# Nanobody substitutions against a Burkholderiales cupin domain protein

The target was a cupin domain protein from Burkholderiales.

Target sequence: MTPEYKIQFEQMEWVEVGDGMRFKRFQQDELQLRLVEWDKAMVHPNWCLKGHIGYMVEGEVEIDIAGKVFNYKKGDVFVLPDGEAHKHRPKVLTEKAQFFAVEKVS

Starting nanobody, numbered sequentially like the target: QVQLVESGGGLVQPGGSLRLSCVASGFTLSGSFVNWFRQAPGKEREFVAGVDMQYGDLYYADSVKGRFTVSRDDAKNTVYLQMNSLKPEDTGVYYCKRIKLGTKDALWGQGTQVTVSS

Computed backbone of the complex, before any changes:
């Protein structure tokens, strides 16, 4: 089976899911690729335990990682392993923030 | 011709239930996102709920969580929106929208009216 070597997000429609979030999504094998956009309306009441590796495309966010707060802006990479020890909650600081992420699909 | 057709709208009392259908003709819904939107008079169209037909993920706006449920019948090429505990604020025209995954191909239905009133 030939995998897809080039993913063109520009050829995809945004999936709007409300609450300040929309995304484009591609899954191949055990990996999911997402282009995610948040706006300031996005609310994160709960901790996320799922690992993400992402690259900030636009805007600025804070990520609370198990009680420590880190700032990420265009060009920065966040590396969040799976598990409770690395639980995280983001907060959008700019009008919009956009990032690319690679995630394992269990 | 390809089309999406919504049905099942009507007049219902607060606390009541309705089930909307979104039926696709001329294409299959597999490989699509199918989303429900609604538009109240004088307001912009807003997301209500949706389903990724390929992976099975379900999405709900906070305002409808616990009250609305999306389901599907692949044999009938249909997506449903079960609306329970309806409130006057749920009044509006409900549209389904289909996005073919990995493309810019998007299609809207014509809408079905839901009115929640005493």
């Amino acid at each position: 089976m030939t995998p897809e070597y080039k993913i063109q997000f520009e050829q995809m429609e945004w999936v709007e899911v409300g609450d300040g979030m929309r995304f484009k999504r591609f899954q191949q094998d055990e990996l999911q690729l997402r282009l995610v956009e948040w706006d300031k309306a996005m609310v994160h009441p709960n901790w996320c335990l799922k690992g993400h590796i992402g690259y900030m495309v636009e805007g600025e966010v804070e990520i609370d990682i198990a009680g420590k707060v880190f700032n990420y802006k265009k060009g920065d990479v966040f590396v969040l392993p799976d598990g409770e020890a690395h639980k995280h909650r983001p907060k959008v600081l700019t009008e919009k923030a956009q990032f690319f992420a690679v995630e394992k699909v269990s | 011709q390809v089309q999406l057709v919504e049905s099942g709208g009507g007049l219902v009392q607060p606390g009541g239930s309705l089930r909307l259908s979104c039926v696709a003709s001329g294409f299959t819904l597999s490989g699509s996102f199918v989303n429900w939107f609604r538009q109240a008079p004088g307001k912009e169209r807003e997301f209500v709920a949706g389903v990724d037909m390929q992976y099975g993920d379900l999405y709900y706006a906070d305002s409808v969580k616990g009250r609305f449920t999306v389901s599907r019948d692949d044999a009938k090429n249909t997506v449903y929106l079960q609306m329970n505990s309806l409130k006057p604020e749920d009044t509006g025209v409900y549209y389904c929208k289909r996005i073919k995954l990995g493309t810019k191909d998007a299609l809207w239905g014509q809408g079905t009216q839901v009115t929640v009133s005493s």

The structures and binding effects described here are a model's predictions, presumably reasonable but not measured.

## Y to H at position 55, D to S at 57, Y to P at 59

In CDR2 of the starting nanobody, the first baseline, Y55 lay against target R25 and Q27, D57 formed a salt bridge with R25, and Y59 rested on target V17 and F23. Replacing all three greatly reduced predicted binding. No reliable pose emerged, and no single substitution could be blamed.

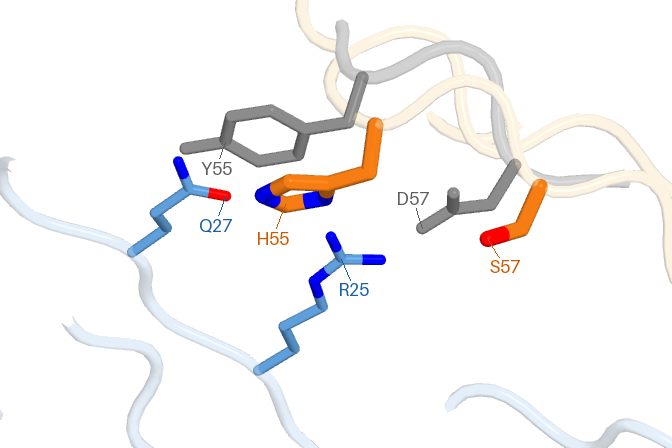
Y to H at 55 and D to S at 57, overlaid on the earlier pose by target R25 and Q27, with old side chains gray, new ones orange and target residues blue. Only one of the repeated predictions is pictured each time, with dashes for its possible hydrogen bonds; the discussion ignores those that don't recur across predictions.

## N to G at position 35

N35 in CDR1 only grazed target E16. With its side chain removed, the modelled interaction got stronger, and this design became the baseline. G35 made no lasting target contact, so the contacts did not explain the gain.

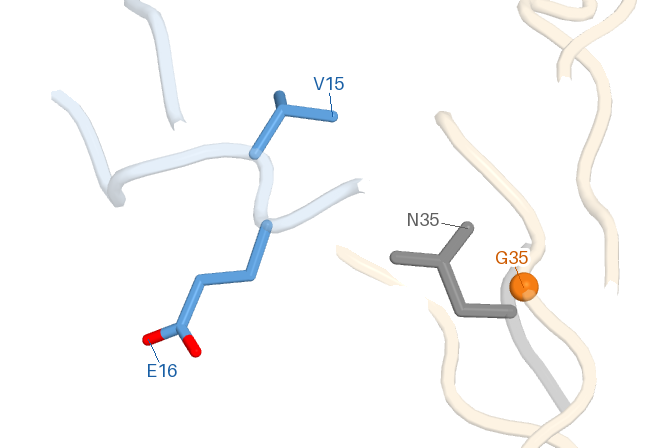
N to G at 35, near target V15 and E16.

## Y to I at position 55

Y55 packed against target R25 and Q27 and hydrogen-bonded to the Q27 backbone. Isoleucine was predicted to boost binding and was carried forward. It contacted target R25 and V105, while binder Q54 gained a hydrogen bond to R25 and binder D57 lost its salt bridge. A compact hydrophobic group may have suited V105 and the aliphatic stem of R25.

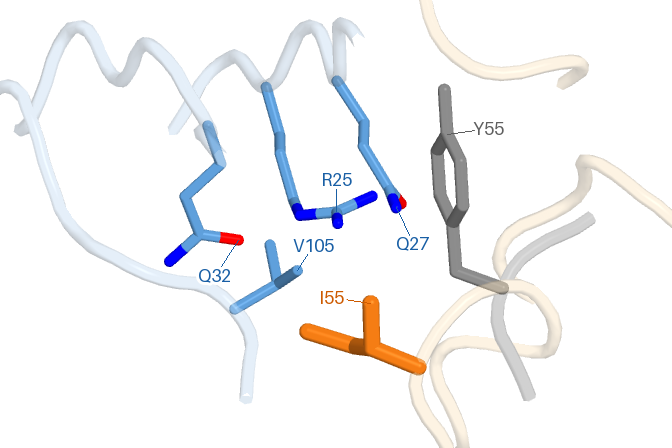
Y to I at 55, with target R25, Q27, Q32 and V105.

## I to M at position 99

I99 in CDR3 sat against target E13 and V15. Methionine was computed to be strongly unfavorable, and the baseline stood. M99 reached V15 but no longer E13, suggesting that a flexible chain fitted less well than a β-branched one.

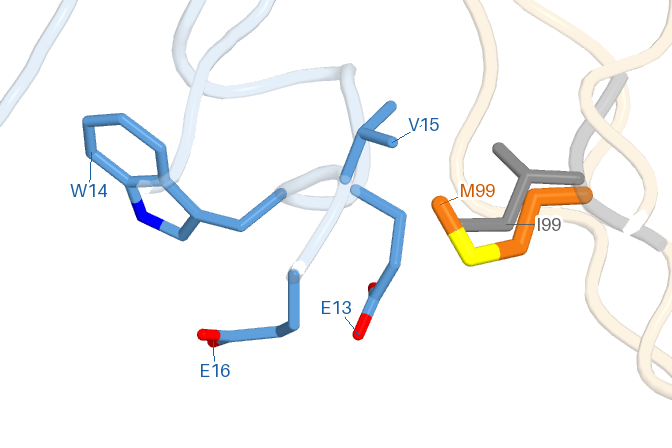
I to M at 99, beside target residues E13 through E16.

## L to N at position 101

L101 in CDR3 brushed target V15 and R25. Predicted binding fell sharply with asparagine, which was discarded. The pose shifted, with N101 meeting target F26 and hydrogen-bonding to the Q27 backbone. Other contacts formed, but binder Q54 and I55 lost their hold on R25, and binder F47 left target G18. The amide may have favored a polar partner at the expense of the wider interface.

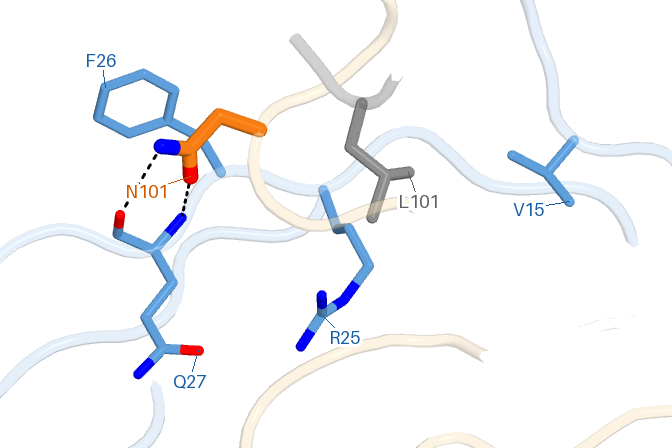
L to N at 101, with target V15, R25, F26 and Q27.

## D to L at position 52, Y to F at 59, G to V at 102

In CDR2, D52 formed a salt bridge with target R25, and Y59 covered target V17 and F23. G102 in CDR3 skimmed target Q11, M12 and R25. The modelled interaction became much weaker, and the design was dropped. It had no dependable pose. Losing the charge pair was a plausible cost, but this design could not isolate it.

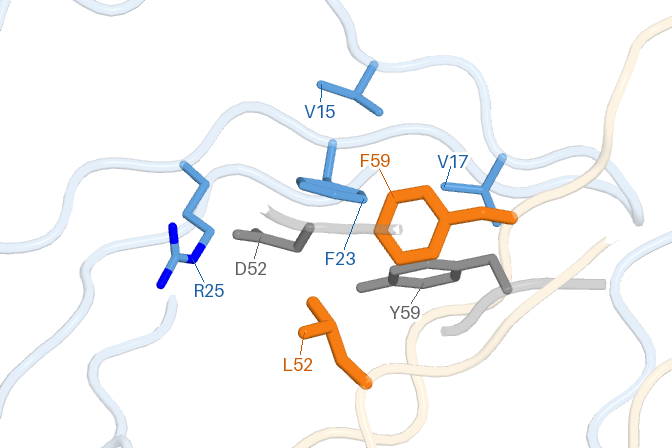
Y to F at 59 and D to L at 52, with target V15, V17, F23 and R25.

## T to M at position 103

T103 in CDR3 shared a backbone-to-backbone hydrogen bond with target E13. Methionine left predicted binding essentially unchanged, so threonine stayed. The bond persisted, consistent with a position that worked through its main chain.

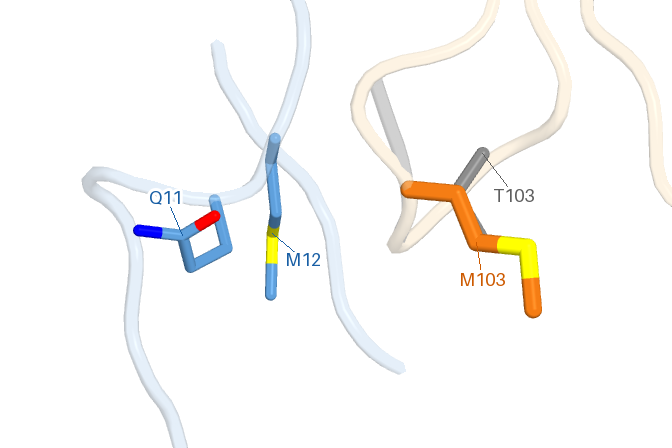
T to M at 103, near target Q11 and M12.

## G to V at position 102

This time G102, in light contact with target Q11, M12 and R25, was replaced alone. Valine was predicted to diminish binding severely and was rejected. The model found no convincing pose, so this substitution could by itself have accounted for the earlier triple design's result. The loop may have needed glycine's small size or backbone freedom.

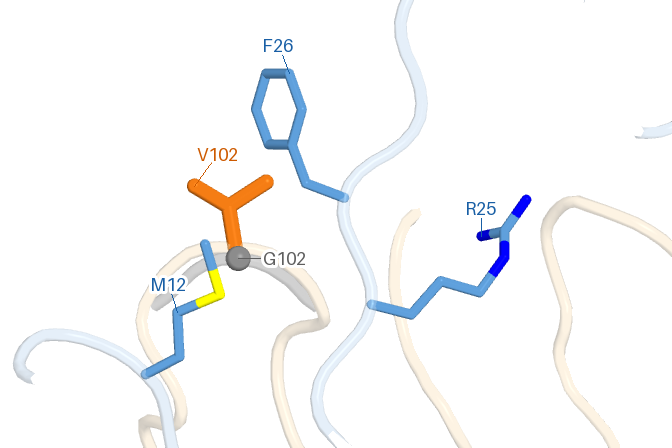
G to V at 102, superimposed on the earlier pose by target M12, R25 and F26.

## I to M at position 55, I to L at 99, L to D at 101

Binder I55 contacted target R25 and V105, I99 contacted E13 and V15, and L101 grazed V15 and R25. Together the substitutions were computed to be highly unfavorable, and none was kept. No trustworthy pose remained. Losing β-branching at 99 and adding polarity at 101 echoed earlier losses, though their shares were unknown.

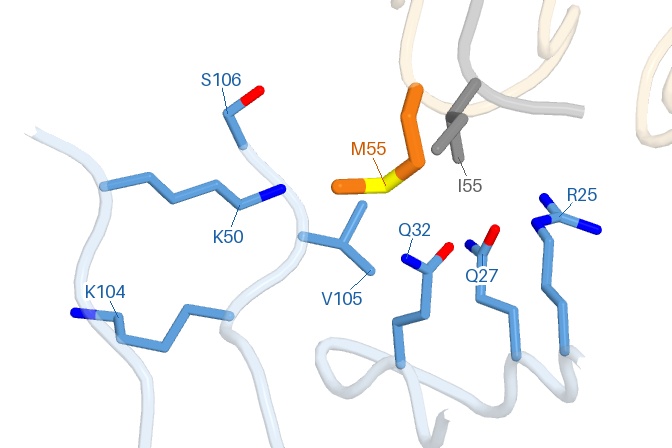
I to M at 55, with target residues including R25, Q27, Q32 and V105.

## Y to E at position 59

The ring of Y59 lay on target V17 and F23. With glutamate the modelled interaction got weaker, so tyrosine remained. E59 touched V17 but not F23, and binder F47 lost contact with target G18. A carboxylate was probably a poor match for this hydrophobic patch.

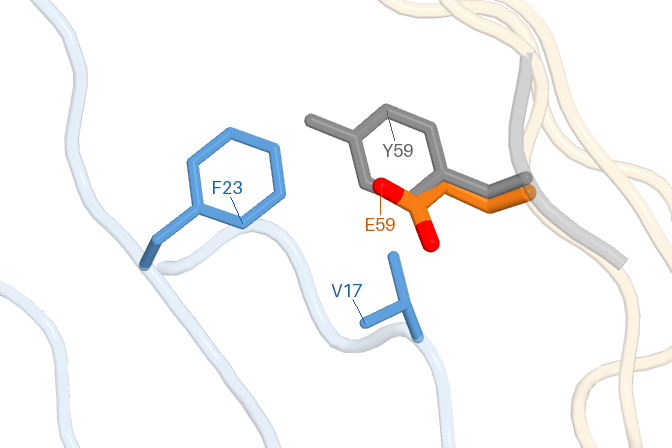
Y to E at 59, beside target V17 and F23.

## I to V at position 99, L to W at 101, A to S at 106

In CDR3, I99 packed against target E13 and V15, L101 brushed V15 and R25, and A106 just reached E13. Predicted binding improved, and all three substitutions entered the baseline. V99 and S106 retained their predecessors' contacts, while W101 settled against target V15, F23 and R25. The broad indole plausibly covered more nonpolar surface, although the gain belonged to the combination.

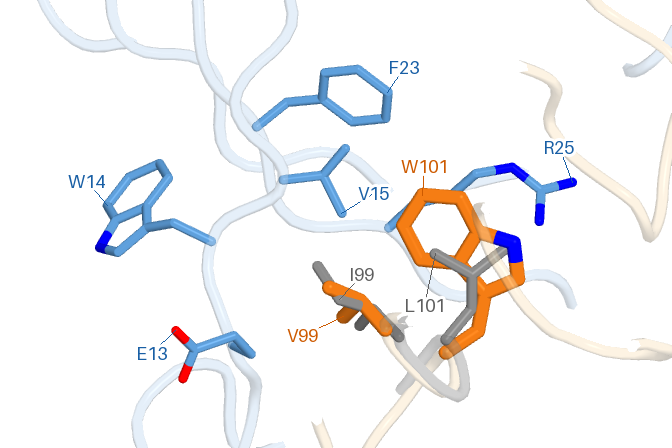
I to V at 99 and L to W at 101, with target E13, W14, V15, F23 and R25.

## Q to Y at position 54

Q54 in CDR2 hydrogen-bonded to target R25. Tyrosine reduced predicted binding and was not adopted. Its ring lay against target Q27, which apparently did not make up for the lost bond.

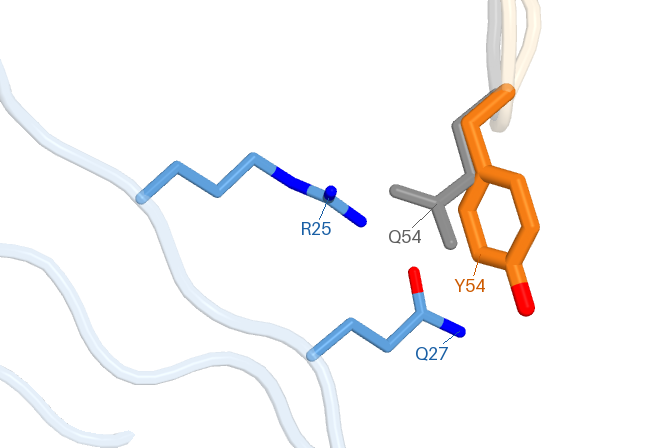
Q to Y at 54, near target R25 and Q27.

## I to G at position 55, V to I at 99, W to P at 101

Binder I55 rested on target R25 and V105, V99 on E13 and V15, and W101 on V15, F23 and R25. This design was predicted to diminish binding drastically and was set aside. Its pose was uncertain. Isoleucine had served at 99 before, so the lost bulk at 55 and 101, or proline's backbone constraint, seemed likelier causes.

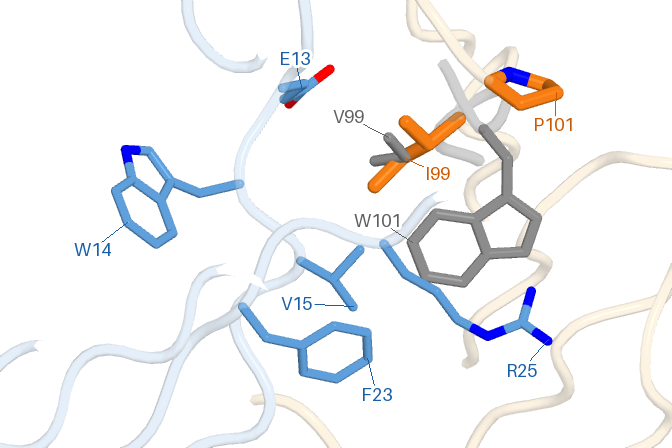
V to I at 99 and W to P at 101, with target E13, W14, V15, F23 and R25.

## Y to F at position 59

Here Y59, lying on target V17 and F23, lost only its hydroxyl. The modelled interaction was about as strong as before, and the baseline kept tyrosine. F59 made the same contacts, implying that the ring mattered more than the hydroxyl.

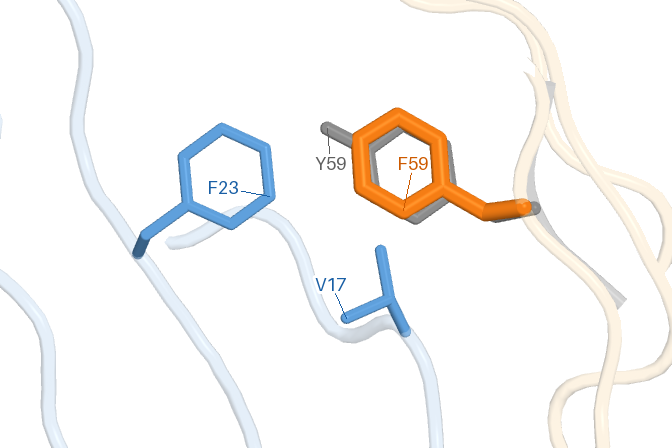
Y to F at 59, beside target V17 and F23.

## F to Y at position 33, Y to V at 59, G to N at 102

F33 in CDR1 packed against target V15 and V17, Y59 met V17 and F23, and G102 skimmed Q11, M12 and R25. Predicted binding dropped steeply, leaving the baseline in place. No credible pose was found. Losing the ring at 59 or the glycine at 102 could each have contributed, so the effect of Y33 remained unknown.

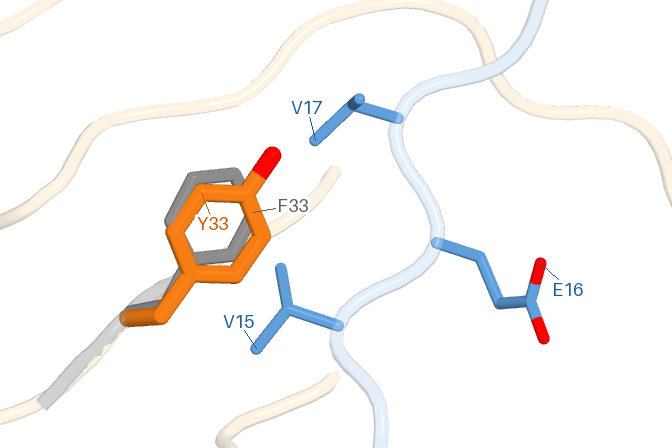
F to Y at 33, overlaid on the earlier pose by target V15, E16 and V17.

## Q to S at position 54, I to L at 55, G to E at 102

Binder Q54 hydrogen-bonded to target R25, I55 contacted R25 and V105, and G102 lightly touched Q11, M12 and R25. The set was computed to be very unfavorable and was not retained. S54 only grazed target R25 and Q27, L55 preserved the isoleucine's contacts, and E102 met target F26. Target E13 gained a salt bridge to binder K97 and a hydrogen bond to binder S106. These apparently could not offset losing the Q54 bond, the glycine, or both.

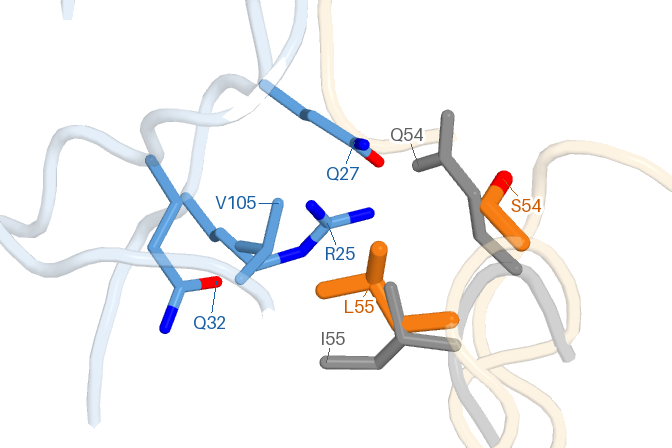
I to L at 55 and Q to S at 54, with target R25, Q27, Q32 and V105.

## W to V at position 101

W101 spanned target V15, F23 and R25. Valine weakened the modelled interaction, so tryptophan stayed. V101 held only R25, supporting the inference that a large ring was useful for reaching the hydrophobic pair.

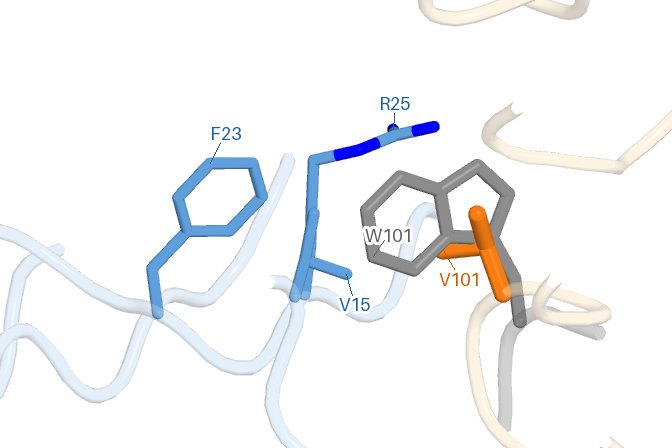
W to V at 101, with target V15, F23 and R25.

## What this target wants from a binder

The best design carried G35, I55, V99, W101 and S106. Its predicted binding was far better than the starting nanobody's, and its interface was modelled with confidence.

Final sequence: QVQLVESGGGLVQPGGSLRLSCVASGFTLSGSFVGWFRQAPGKEREFVAGVDMQIGDLYYADSVKGRFTVSRDDAKNTVYLQMNSLKPEDTGVYYCKRVKWGTKDSLWGQGTQVTVSS

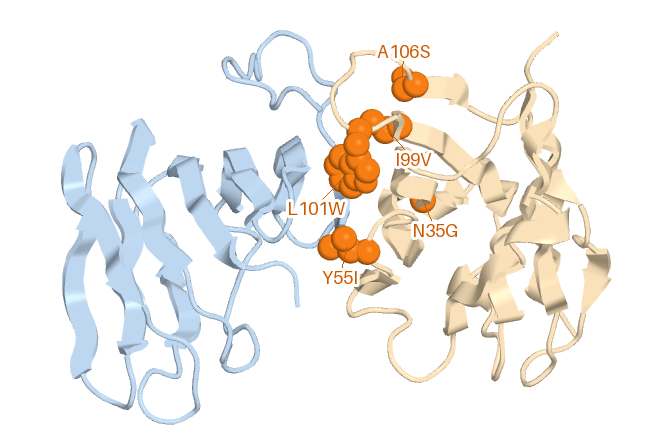
The final complex, with the target pale blue, the binder pale orange and side chains that differ from the start as orange spheres.

The predictions favored aromatic cover over target V15, V17 and F23, supplied by binder F33, Y or F at 59, and W101, with a β-branched V or I at 99 alongside. Framework F37 and F47 extended the contact along target E16 to G18.

Around target R25, they favored mixed chemistry: a hydrogen-bonding Q54, an aliphatic I55 that also reached target V105, and the salt bridge from D52, which was never tested alone. Binder positions 103 and 104 bonded through their backbones to target E13 and Q11, and 103 tolerated methionine. Glycine was preferred at 35 and 102.

The predictions argued against glutamate at 59, tyrosine at 54, methionine at 99, and small or polar residues at 101. Every design that replaced G102 fared much worse, although only valine was tested there alone.